# Fitting a nanobody to an acidic helical surface

This site on a DUF3958 domain-containing protein poses a problem of charge and shape. Its helices carry many glutamates, interspersed with leucines, alanines and neutral polar residues. A binder covering such a surface displaces water from charged groups and has to offer something in return.

Target sequence: MSQEIEKRISQCNQKLRNIFEEQNENRIALQNQERAEVSFHEWKNRSNRLFNRILETWHGDKEVFHLFTNMRQEIGQYERKLTFELENEKETLLKEKRHLSEKENDLSYEQQQLQREANT

Starting nanobody: QVQLQESGGGLVMTGGSLRLSCAVSGRISSHLAMAWFRQAPGKEREFVSGMRVRDGSTYSADSVKDRFTISRDKTKNTVYLQMNSLKPEDTAVYYCAAVYGGLLFLLGLEEAYDYWGQGTQVTVSS

Computed backbone of the complex, before any changes:
């Protein structure tokens, strides 16, 4: 068995270990992304309920109505920004997941070919 | 598992500067969000500054945003907090924290961070 083949097998195995580490980190990040999405949805629901109660209570005061309407608009802009950031992060993590899976498949195939070559 | 170790704390005069370091075991993954928190005696731990590693974006609490800067050295697996124009109210134990997948709105929440260092004391004298 060639020392060159053994060296290539060892290098391939190290690359696979690195990919497995990255895959695990990506998995945890996707779990935390899901927790963030749930928390944001709950925050939006609580915010909407609060504003509805305030508007129901204040009725008849134009200055108070204008103030809360402006606050609702500012919060809405923030909600849209956070929604966009959450969607972008999710897409980035999912693309990375696919890329890492492709690299794992390629390296696994290479490892199998090198092992077969070593056995001849 | 991420392991964090702070260093660089100490005694400094009002108006002085100090740089804290946070050594990260292994490598700083692009998936990490890193942050500094602090806790003064008798007070709750509070967010100071944070970074999303993937793109280097940062966020700092309003009370420090003009004086403190979070950064990292890509070659040393280390995150820094540069503290300038220090005031007595900056006296606290400073903690480094990390989490995978750090979204901006989670950076200011202590509960969002899974990994913590032991802390380093910063004392600002009059």
């Amino acid at each position: 068995m060639s020392q060159e083949i053994e060296k290539r097998i060892s290098q391939c195995n190290q690359k696979l270990r690195n990919i497995f580490e990255e895959q695990n980190e990506n998995r945890i990040a996707l779990q935390n992304q899901e927790r963030a999405e749930v928390s944001f949805h709950e925050w939006k629901n609580r915010s909407n309920r609060l504003f509805n109660r305030i508007l129901e209570t204040w009725h008849g005061d134009k200055e108070v109505f204008h103030l809360f309407t402006n606050m609702r608009q500012e919060i809405g802009q923030y909600e849209r920004k956070l929604t966009f950031e959450l969607e972008n992060e999710k897409e980035t993590l999912l693309k990375e997941k696919r890329h890492l899976s492709e690299k794992e498949n390629d390296l696994s195939y290479e490892q199998q070919q090198l092992q077969r070559e070593a056995n001849t | 598992q991420v392991q964090l170790q702070e260093s660089g704390g100490g005694l400094v005069m009002t108006g002085g500067s100090l740089r804290l370091s946070c050594a990260v075991s292994g490598r700083i993954s692009s998936h990490l969000a890193m942050a500094w928190f602090r806790q003064a005696p008798g007070k709750e731990r509070e967010f100071v500054s944070g970074m999303r590693v993937r793109d280097g974006s940062t966020y700092s609490a309003d009370s420090v945003k003009d004086r403190f800067t979070i950064s990292r050295d890509k070659t040393k697996n280390t995150v820094y907090l540069q503290m300038n124009s220090l005031k007595p109210e900056d006296t606290a134990v400073y903690y480094c924290a990390a989490v995978y997948g750090g979204l901006l709105f989670l950076l200011g929440l202590e509960e969002a961070y899974d990994y913590w260092g032991q802390g380093t004391q910063v004392t600002v004298s009059s």

Residues are numbered sequentially along each chain, without an antibody numbering scheme. Nothing was measured in a lab: every structure and every effect came from a model's predictions. Each mutant was made from the running best and compared with it, and mutations were carried forward only where stated.

## CDR3 and its neighbouring loops

The first mutant put aspartate in place of Tyr100 and leucine in place of Asp114, both in the binder's CDR3 loop. Tyr100 had rested against target Glu25, Ile28 and Ala29, with a backbone hydrogen bond to Asn32, while Asp114 had formed a salt bridge with target Arg35. By the model, the mutant was far less likely to bind. No reliable pose emerged, and either the lost ring or the lost charge pair could have contributed.

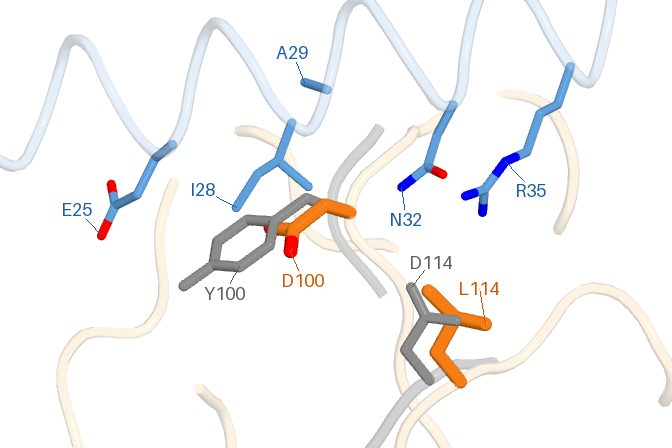
Aspartate in place of Tyr100 and leucine in place of Asp114 near target Glu25, Ile28 and Arg35, with old side chains gray, new ones orange and target residues blue. Each close-up shows one of several predicted models, with close polar atoms joined by dashes; only those that persist from model to model count as bonds in the text.

Next came lysine in place of Gly101, which had grazed target Ala29, and tyrosine in place of Asp114, the partner of target Arg35. Binding became much less likely, and the model could not place the nanobody with confidence. Crowding at 101 and the missing salt bridge were both plausible causes.

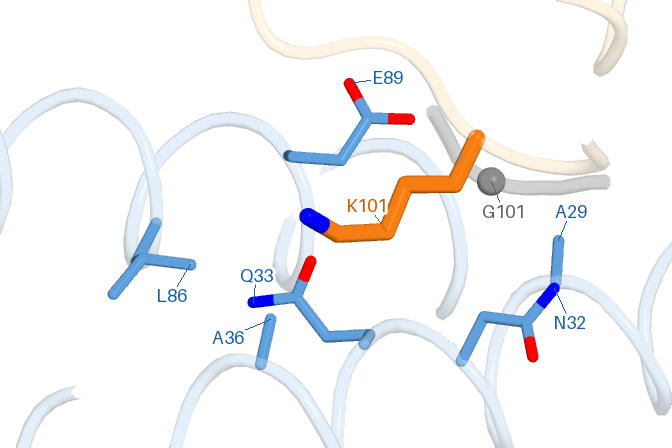
Lysine in place of Gly101, near target Ala29, Asn32 and Glu89.

Aspartate in place of Leu106 altered a CDR3 residue with no lasting target contact. The predicted chance of binding stayed about the same, and the mutation was not kept. The aspartate found no partner either, which probably explained the indifference.

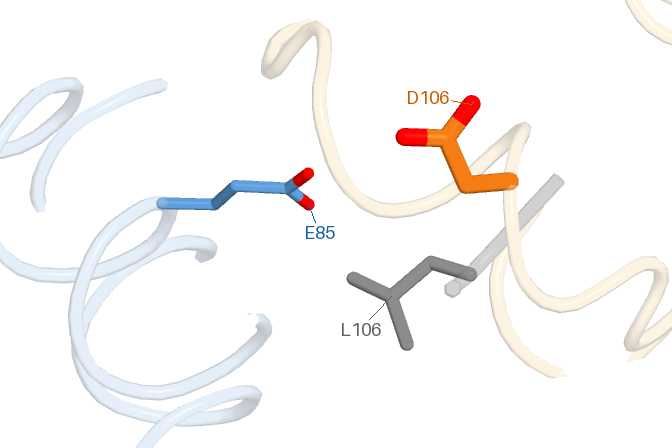
Aspartate in place of Leu106, with target Glu85 and the old binder overlaid on the new pose.

Isoleucine in place of Arg27, in CDR1, was paired with valine in place of Leu104, in CDR3. Arg27 had formed a salt bridge with target Glu25, whereas Leu104 had lacked a regular partner. The model judged this mutant more likely to bind, and it became the running best. Neither new residue held a steady contact, but binder His31 now met target Glu22, Gly102 made a backbone hydrogen bond to target Glu89, and Phe105 leaned on target Glu85. The loops may have settled differently, though neither mutation could be credited alone.

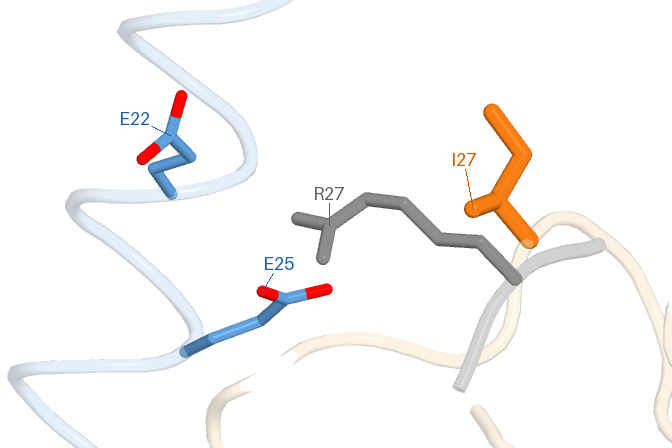
Isoleucine in place of Arg27, with target Glu22 and Glu25.

Phenylalanine in place of Leu103 enlarged a CDR3 side chain that had nestled against target Glu85, Leu86 and Glu89. This mutant was predicted to be less likely to bind. The ring lay against target Asn32 and Ala36 instead, and binder Phe105 lost its packing on Glu85, suggesting that the ring did not fit the leucine's space.

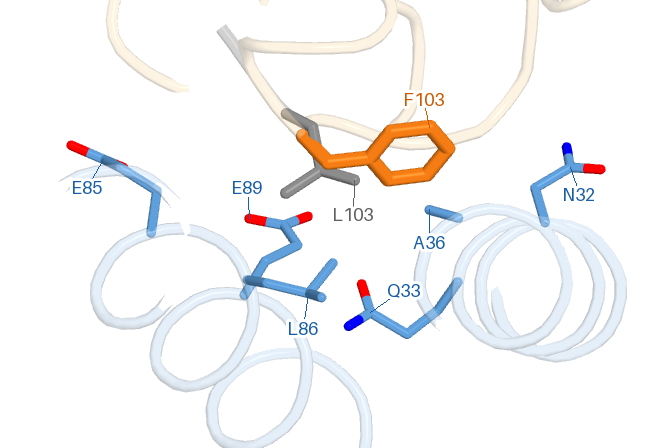
Phenylalanine in place of Leu103, among target Asn32, Ala36, Glu85, Leu86 and Glu89.

Another mutant carried aspartate in place of Arg54, the CDR2 residue bridging to target Glu89, and arginine in place of Tyr100, which had covered target Glu25, Ile28 and Ala29. Its modelled likelihood of binding fell sharply, with no dependable pose. An aspartate would be expected to repel Glu89, but the tyrosine's loss might have mattered as much.

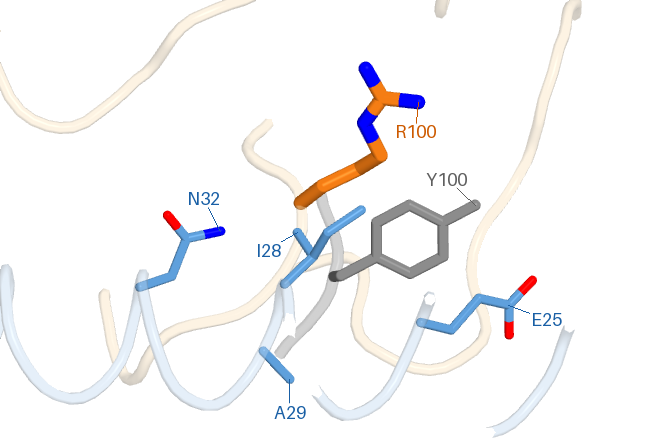
Arginine in place of Tyr100, beside target Glu25, Ile28, Ala29 and Asn32.

## The base of CDR3

Arginine in place of Val99 changed a residue that had only brushed target Asn32. The mutant was more likely to bind, by the model, and was carried forward. Arg99 also just brushed Asn32, so the contacts did not explain the gain; longer-range attraction to the acidic surface was one possibility.

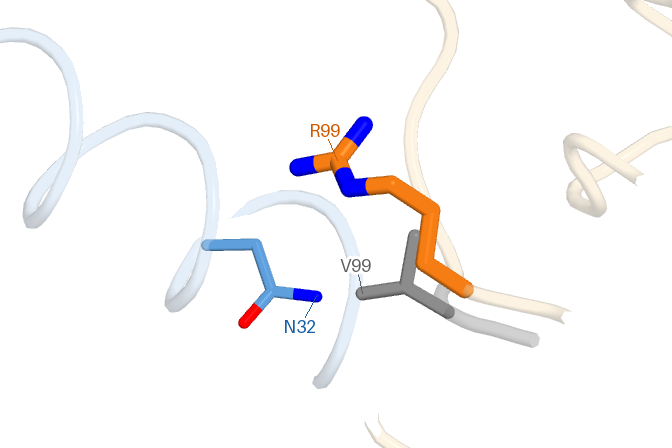
Arginine in place of Val99, near target Asn32.

Aspartate in place of Val104 came with tryptophan in place of Asp114. In the running best, Val104 made a backbone hydrogen bond to target Glu85, and Asp114 lightly touched target Asn32 and Arg35. The model rated binding far less likely and gave no trustworthy pose. An acid beside Glu85 or a bulky ring at the loop's base could have been responsible.

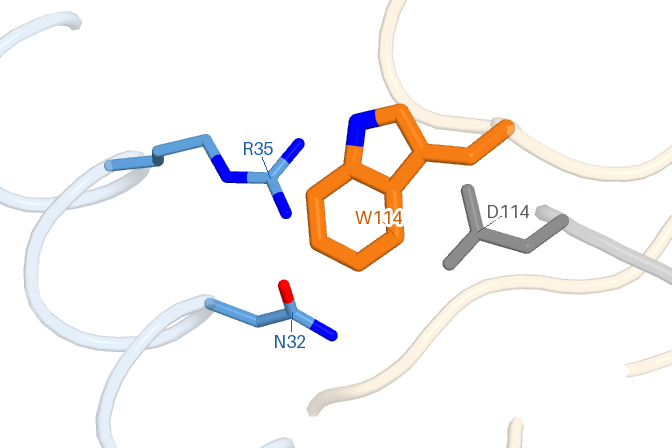
Tryptophan in place of Asp114, near target Asn32 and Arg35.

## CDR1 and the middle of CDR3

Arginine in place of His31, in CDR1, was combined with proline in place of Glu110, in CDR3. His31 had lain against target Glu25, Asn26 and Glu96, hydrogen bonding to the glutamates, while Glu110 had made no consistent contact. Binding was predicted to be more likely, and both mutations joined the running best. Arg31 formed salt bridges with target Glu22, Glu25 and Glu96, and Pro110 had no stable partner. A long cationic side chain seemed well suited to this acidic cluster, although the proline may also have helped by removing a negative charge or stiffening the loop.

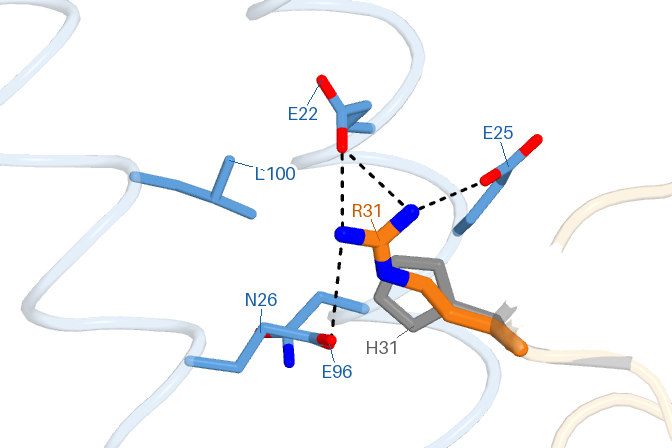
Arginine in place of His31, among target Glu22, Glu25, Asn26 and Glu96.

Asparagine in place of Leu103 put a polar amide where leucine had touched target Glu85, Leu86 and Glu89. By the model, this made binding much less likely. Asn103 still reached Leu86 and Glu89, but binder Val104 and Phe105 lost their backbone hydrogen bonds to Glu85. Phe105 left that residue for target Ser39 and Phe40, and binder Leu106 met target Ala36. Leucine's shape and nonpolar character apparently held this stretch in position.

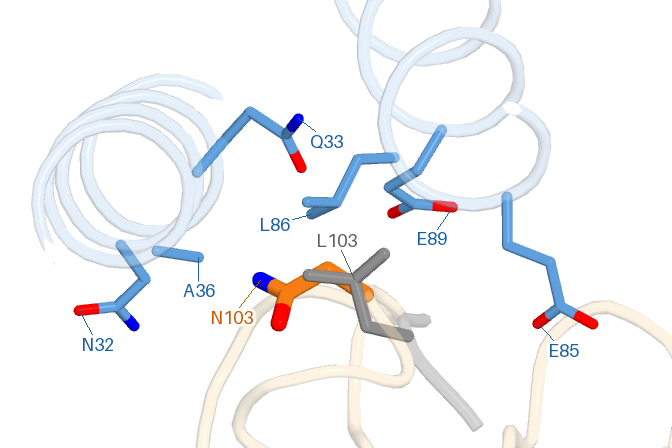
Asparagine in place of Leu103, with target Ala36, Glu85, Leu86 and Glu89.

Arginine in place of Gly101 accompanied valine in place of Tyr115. These CDR3 residues had made only glancing contacts, the glycine with target Ala29 and Glu89 and the tyrosine with target Ile28. The mutant came out far less likely to bind, with no settled pose in the prediction. The arginine may have lacked room, or Tyr115 may have supported the loop.

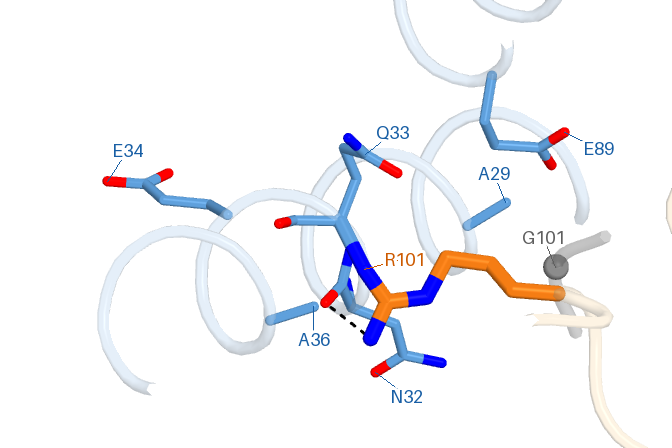
Arginine in place of Gly101, near target Ala29, Gln33 and Glu89.

Tyrosine in place of Arg31 was tried with arginine in place of Gly102. Arg31 had bridged target Glu22, Glu25 and Glu96, and Gly102 had made a backbone hydrogen bond to target Glu89. The model found this mutant less likely to bind. Tyr31 touched target Glu25 and Leu93 and hydrogen bonded to Asn26 and Glu96, while Arg102 formed salt bridges with target Glu89 and Glu96. However, binder Arg54 lost Glu89, and Tyr100 lost target Ala29. The new charge pairs seemed not to repay those given up.

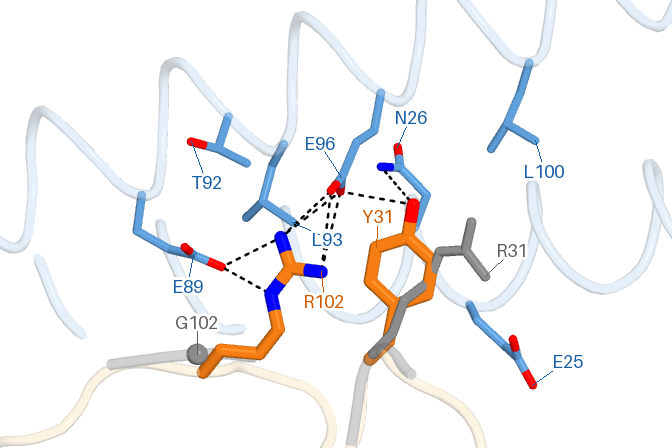
Tyrosine in place of Arg31 and arginine in place of Gly102, with target Glu25, Asn26, Glu89 and Glu96.

Asparagine in place of Arg31, the partner of target Glu22, Glu25 and Glu96, came with alanine in place of Val104, which had a backbone hydrogen bond to target Glu85. The computed chance of binding dropped steeply. Ala104 kept that bond, whereas Asn31 only touched target Ala29 and hydrogen bonded to Glu96. The lost salt bridges were the likelier cause, though the mutations were not separated.

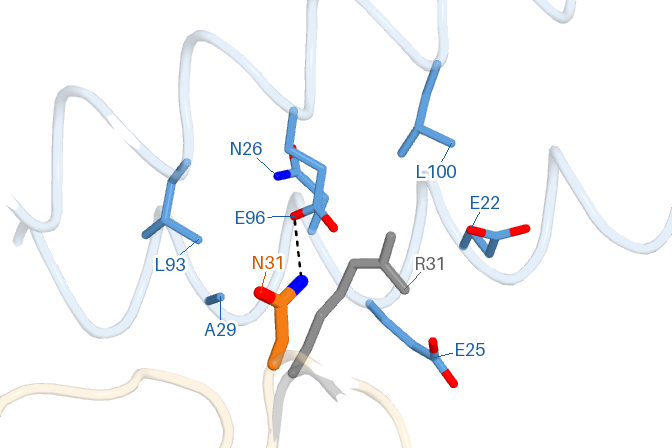
Asparagine in place of Arg31, with target Glu22, Glu25, Ala29 and Glu96.

## CDR2 and CDR3 around target Glu89

Asparagine in place of Arg54 was joined by leucine in place of Phe105. Arg54 had paired with target Glu89, and Phe105 had covered target Leu82, Glu85 and Leu86. This mutant was much less likely to bind, according to the model. Asn54 had no persistent contact, and Leu105 kept Leu82 and Glu85, including the backbone hydrogen bond, but no longer reached Leu86. Both losses may have counted.

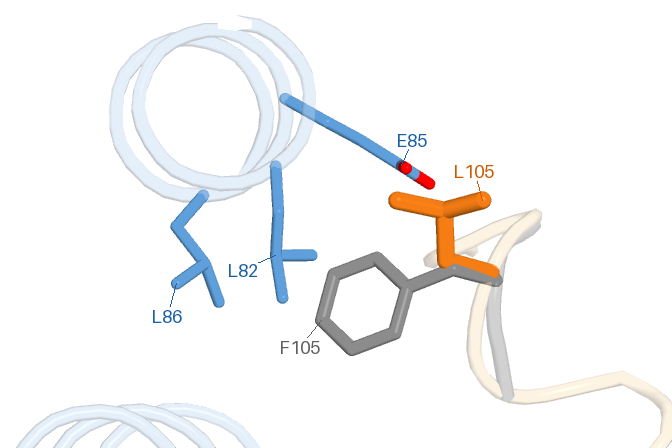
Leucine in place of Phe105, with target Leu82, Glu85 and Leu86.

Histidine in place of Arg54 changed only the salt-bridge partner of target Glu89. The model scored binding as less likely. Histidine, shorter and mostly neutral, held no steady contact, which suggested that this position needed arginine's reach and charge.

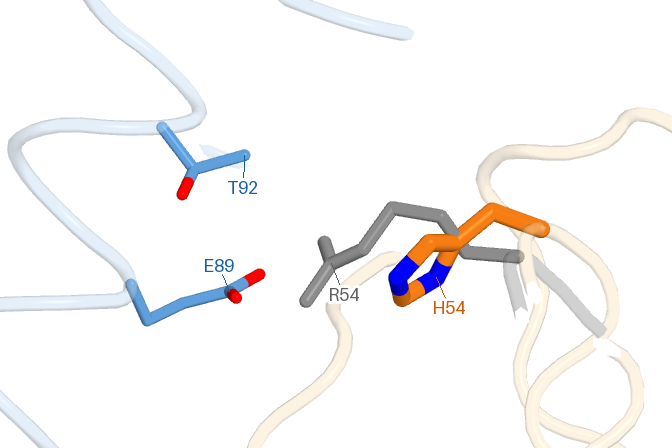
Histidine in place of Arg54, near target Glu89 and Thr92.

Tyrosine in place of Gly101 added a ring where glycine had skimmed target Ala29 and Glu89. Binding was far less likely in the prediction, and no convincing pose appeared. Together with the lysine and arginine mutants, this implied that the position had little room or needed glycine's backbone flexibility.

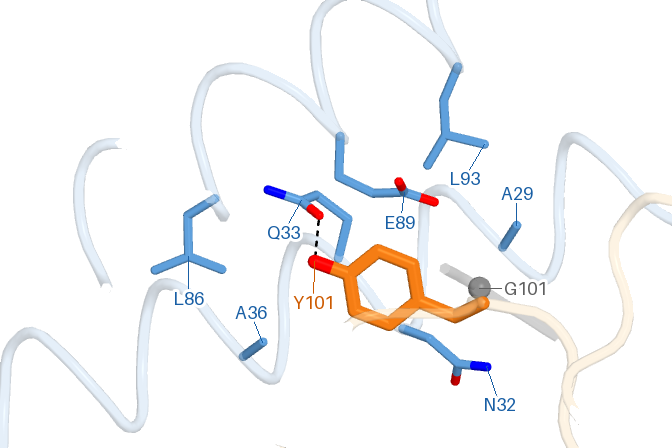
Tyrosine in place of Gly101, among target Ala29, Asn32, Leu86 and Glu89.

Asparagine in place of Arg54 was also combined with lysine in place of Tyr100. The arginine had bridged to target Glu89, and the tyrosine had lain over target Glu25, Ile28 and Ala29. By the model, the mutant was far less likely to bind. Its pose was too uncertain to read, but a lysine near Glu25 apparently could not offset the combined losses.

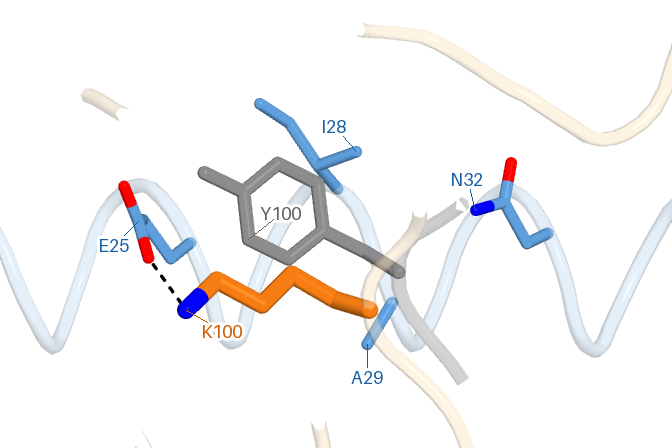
Lysine in place of Tyr100, beside target Glu25, Ile28, Ala29 and Asn32.

## The whole interface

The overall best carried Ile27, Arg31, Arg99, Val104 and Pro110. It was far more likely to bind than the starting nanobody, by the model, and its interface was predicted with confidence.

Final nanobody: QVQLQESGGGLVMTGGSLRLSCAVSGIISSRLAMAWFRQAPGKEREFVSGMRVRDGSTYSADSVKDRFTISRDKTKNTVYLQMNSLKPEDTAVYYCAARYGGLVFLLGLPEAYDYWGQGTQVTVSS

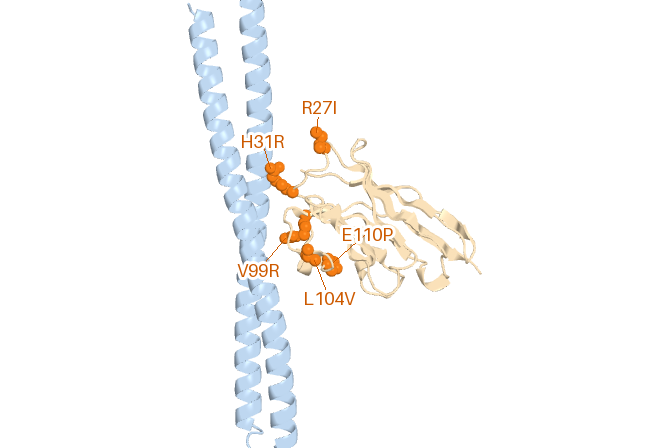
The final complex, with the target pale blue, the binder pale orange and side chains that differ from the start as orange spheres.

The predictions favored long, positive side chains at particular binder positions: Arg31 facing target Glu22, Glu25 and Glu96, and Arg54 facing target Glu89. Arg99 helped without a clear contact. Binder Ser29 hydrogen bonded to target Glu25, and Asp114 paired with target Arg35.

They also favored well-fitted packing, with an aromatic Tyr100 over target Ile28 and Ala29, an aliphatic Leu103 against target Leu86, and Phe105 across target Leu82 and Leu86. Backbone hydrogen bonds tied binder positions 102, 104 and 105 to target Glu89 and Glu85. The case for positions 31, 100, 105 and 114 rested on paired mutations and was therefore less certain.

The changes to avoid, by the model, were large side chains at Gly101, a ring or an amide at 103, and the loss of arginine at 54. Positive charge alone was not enough on this acidic target: it was favored where it appeared to leave the loop's packing intact.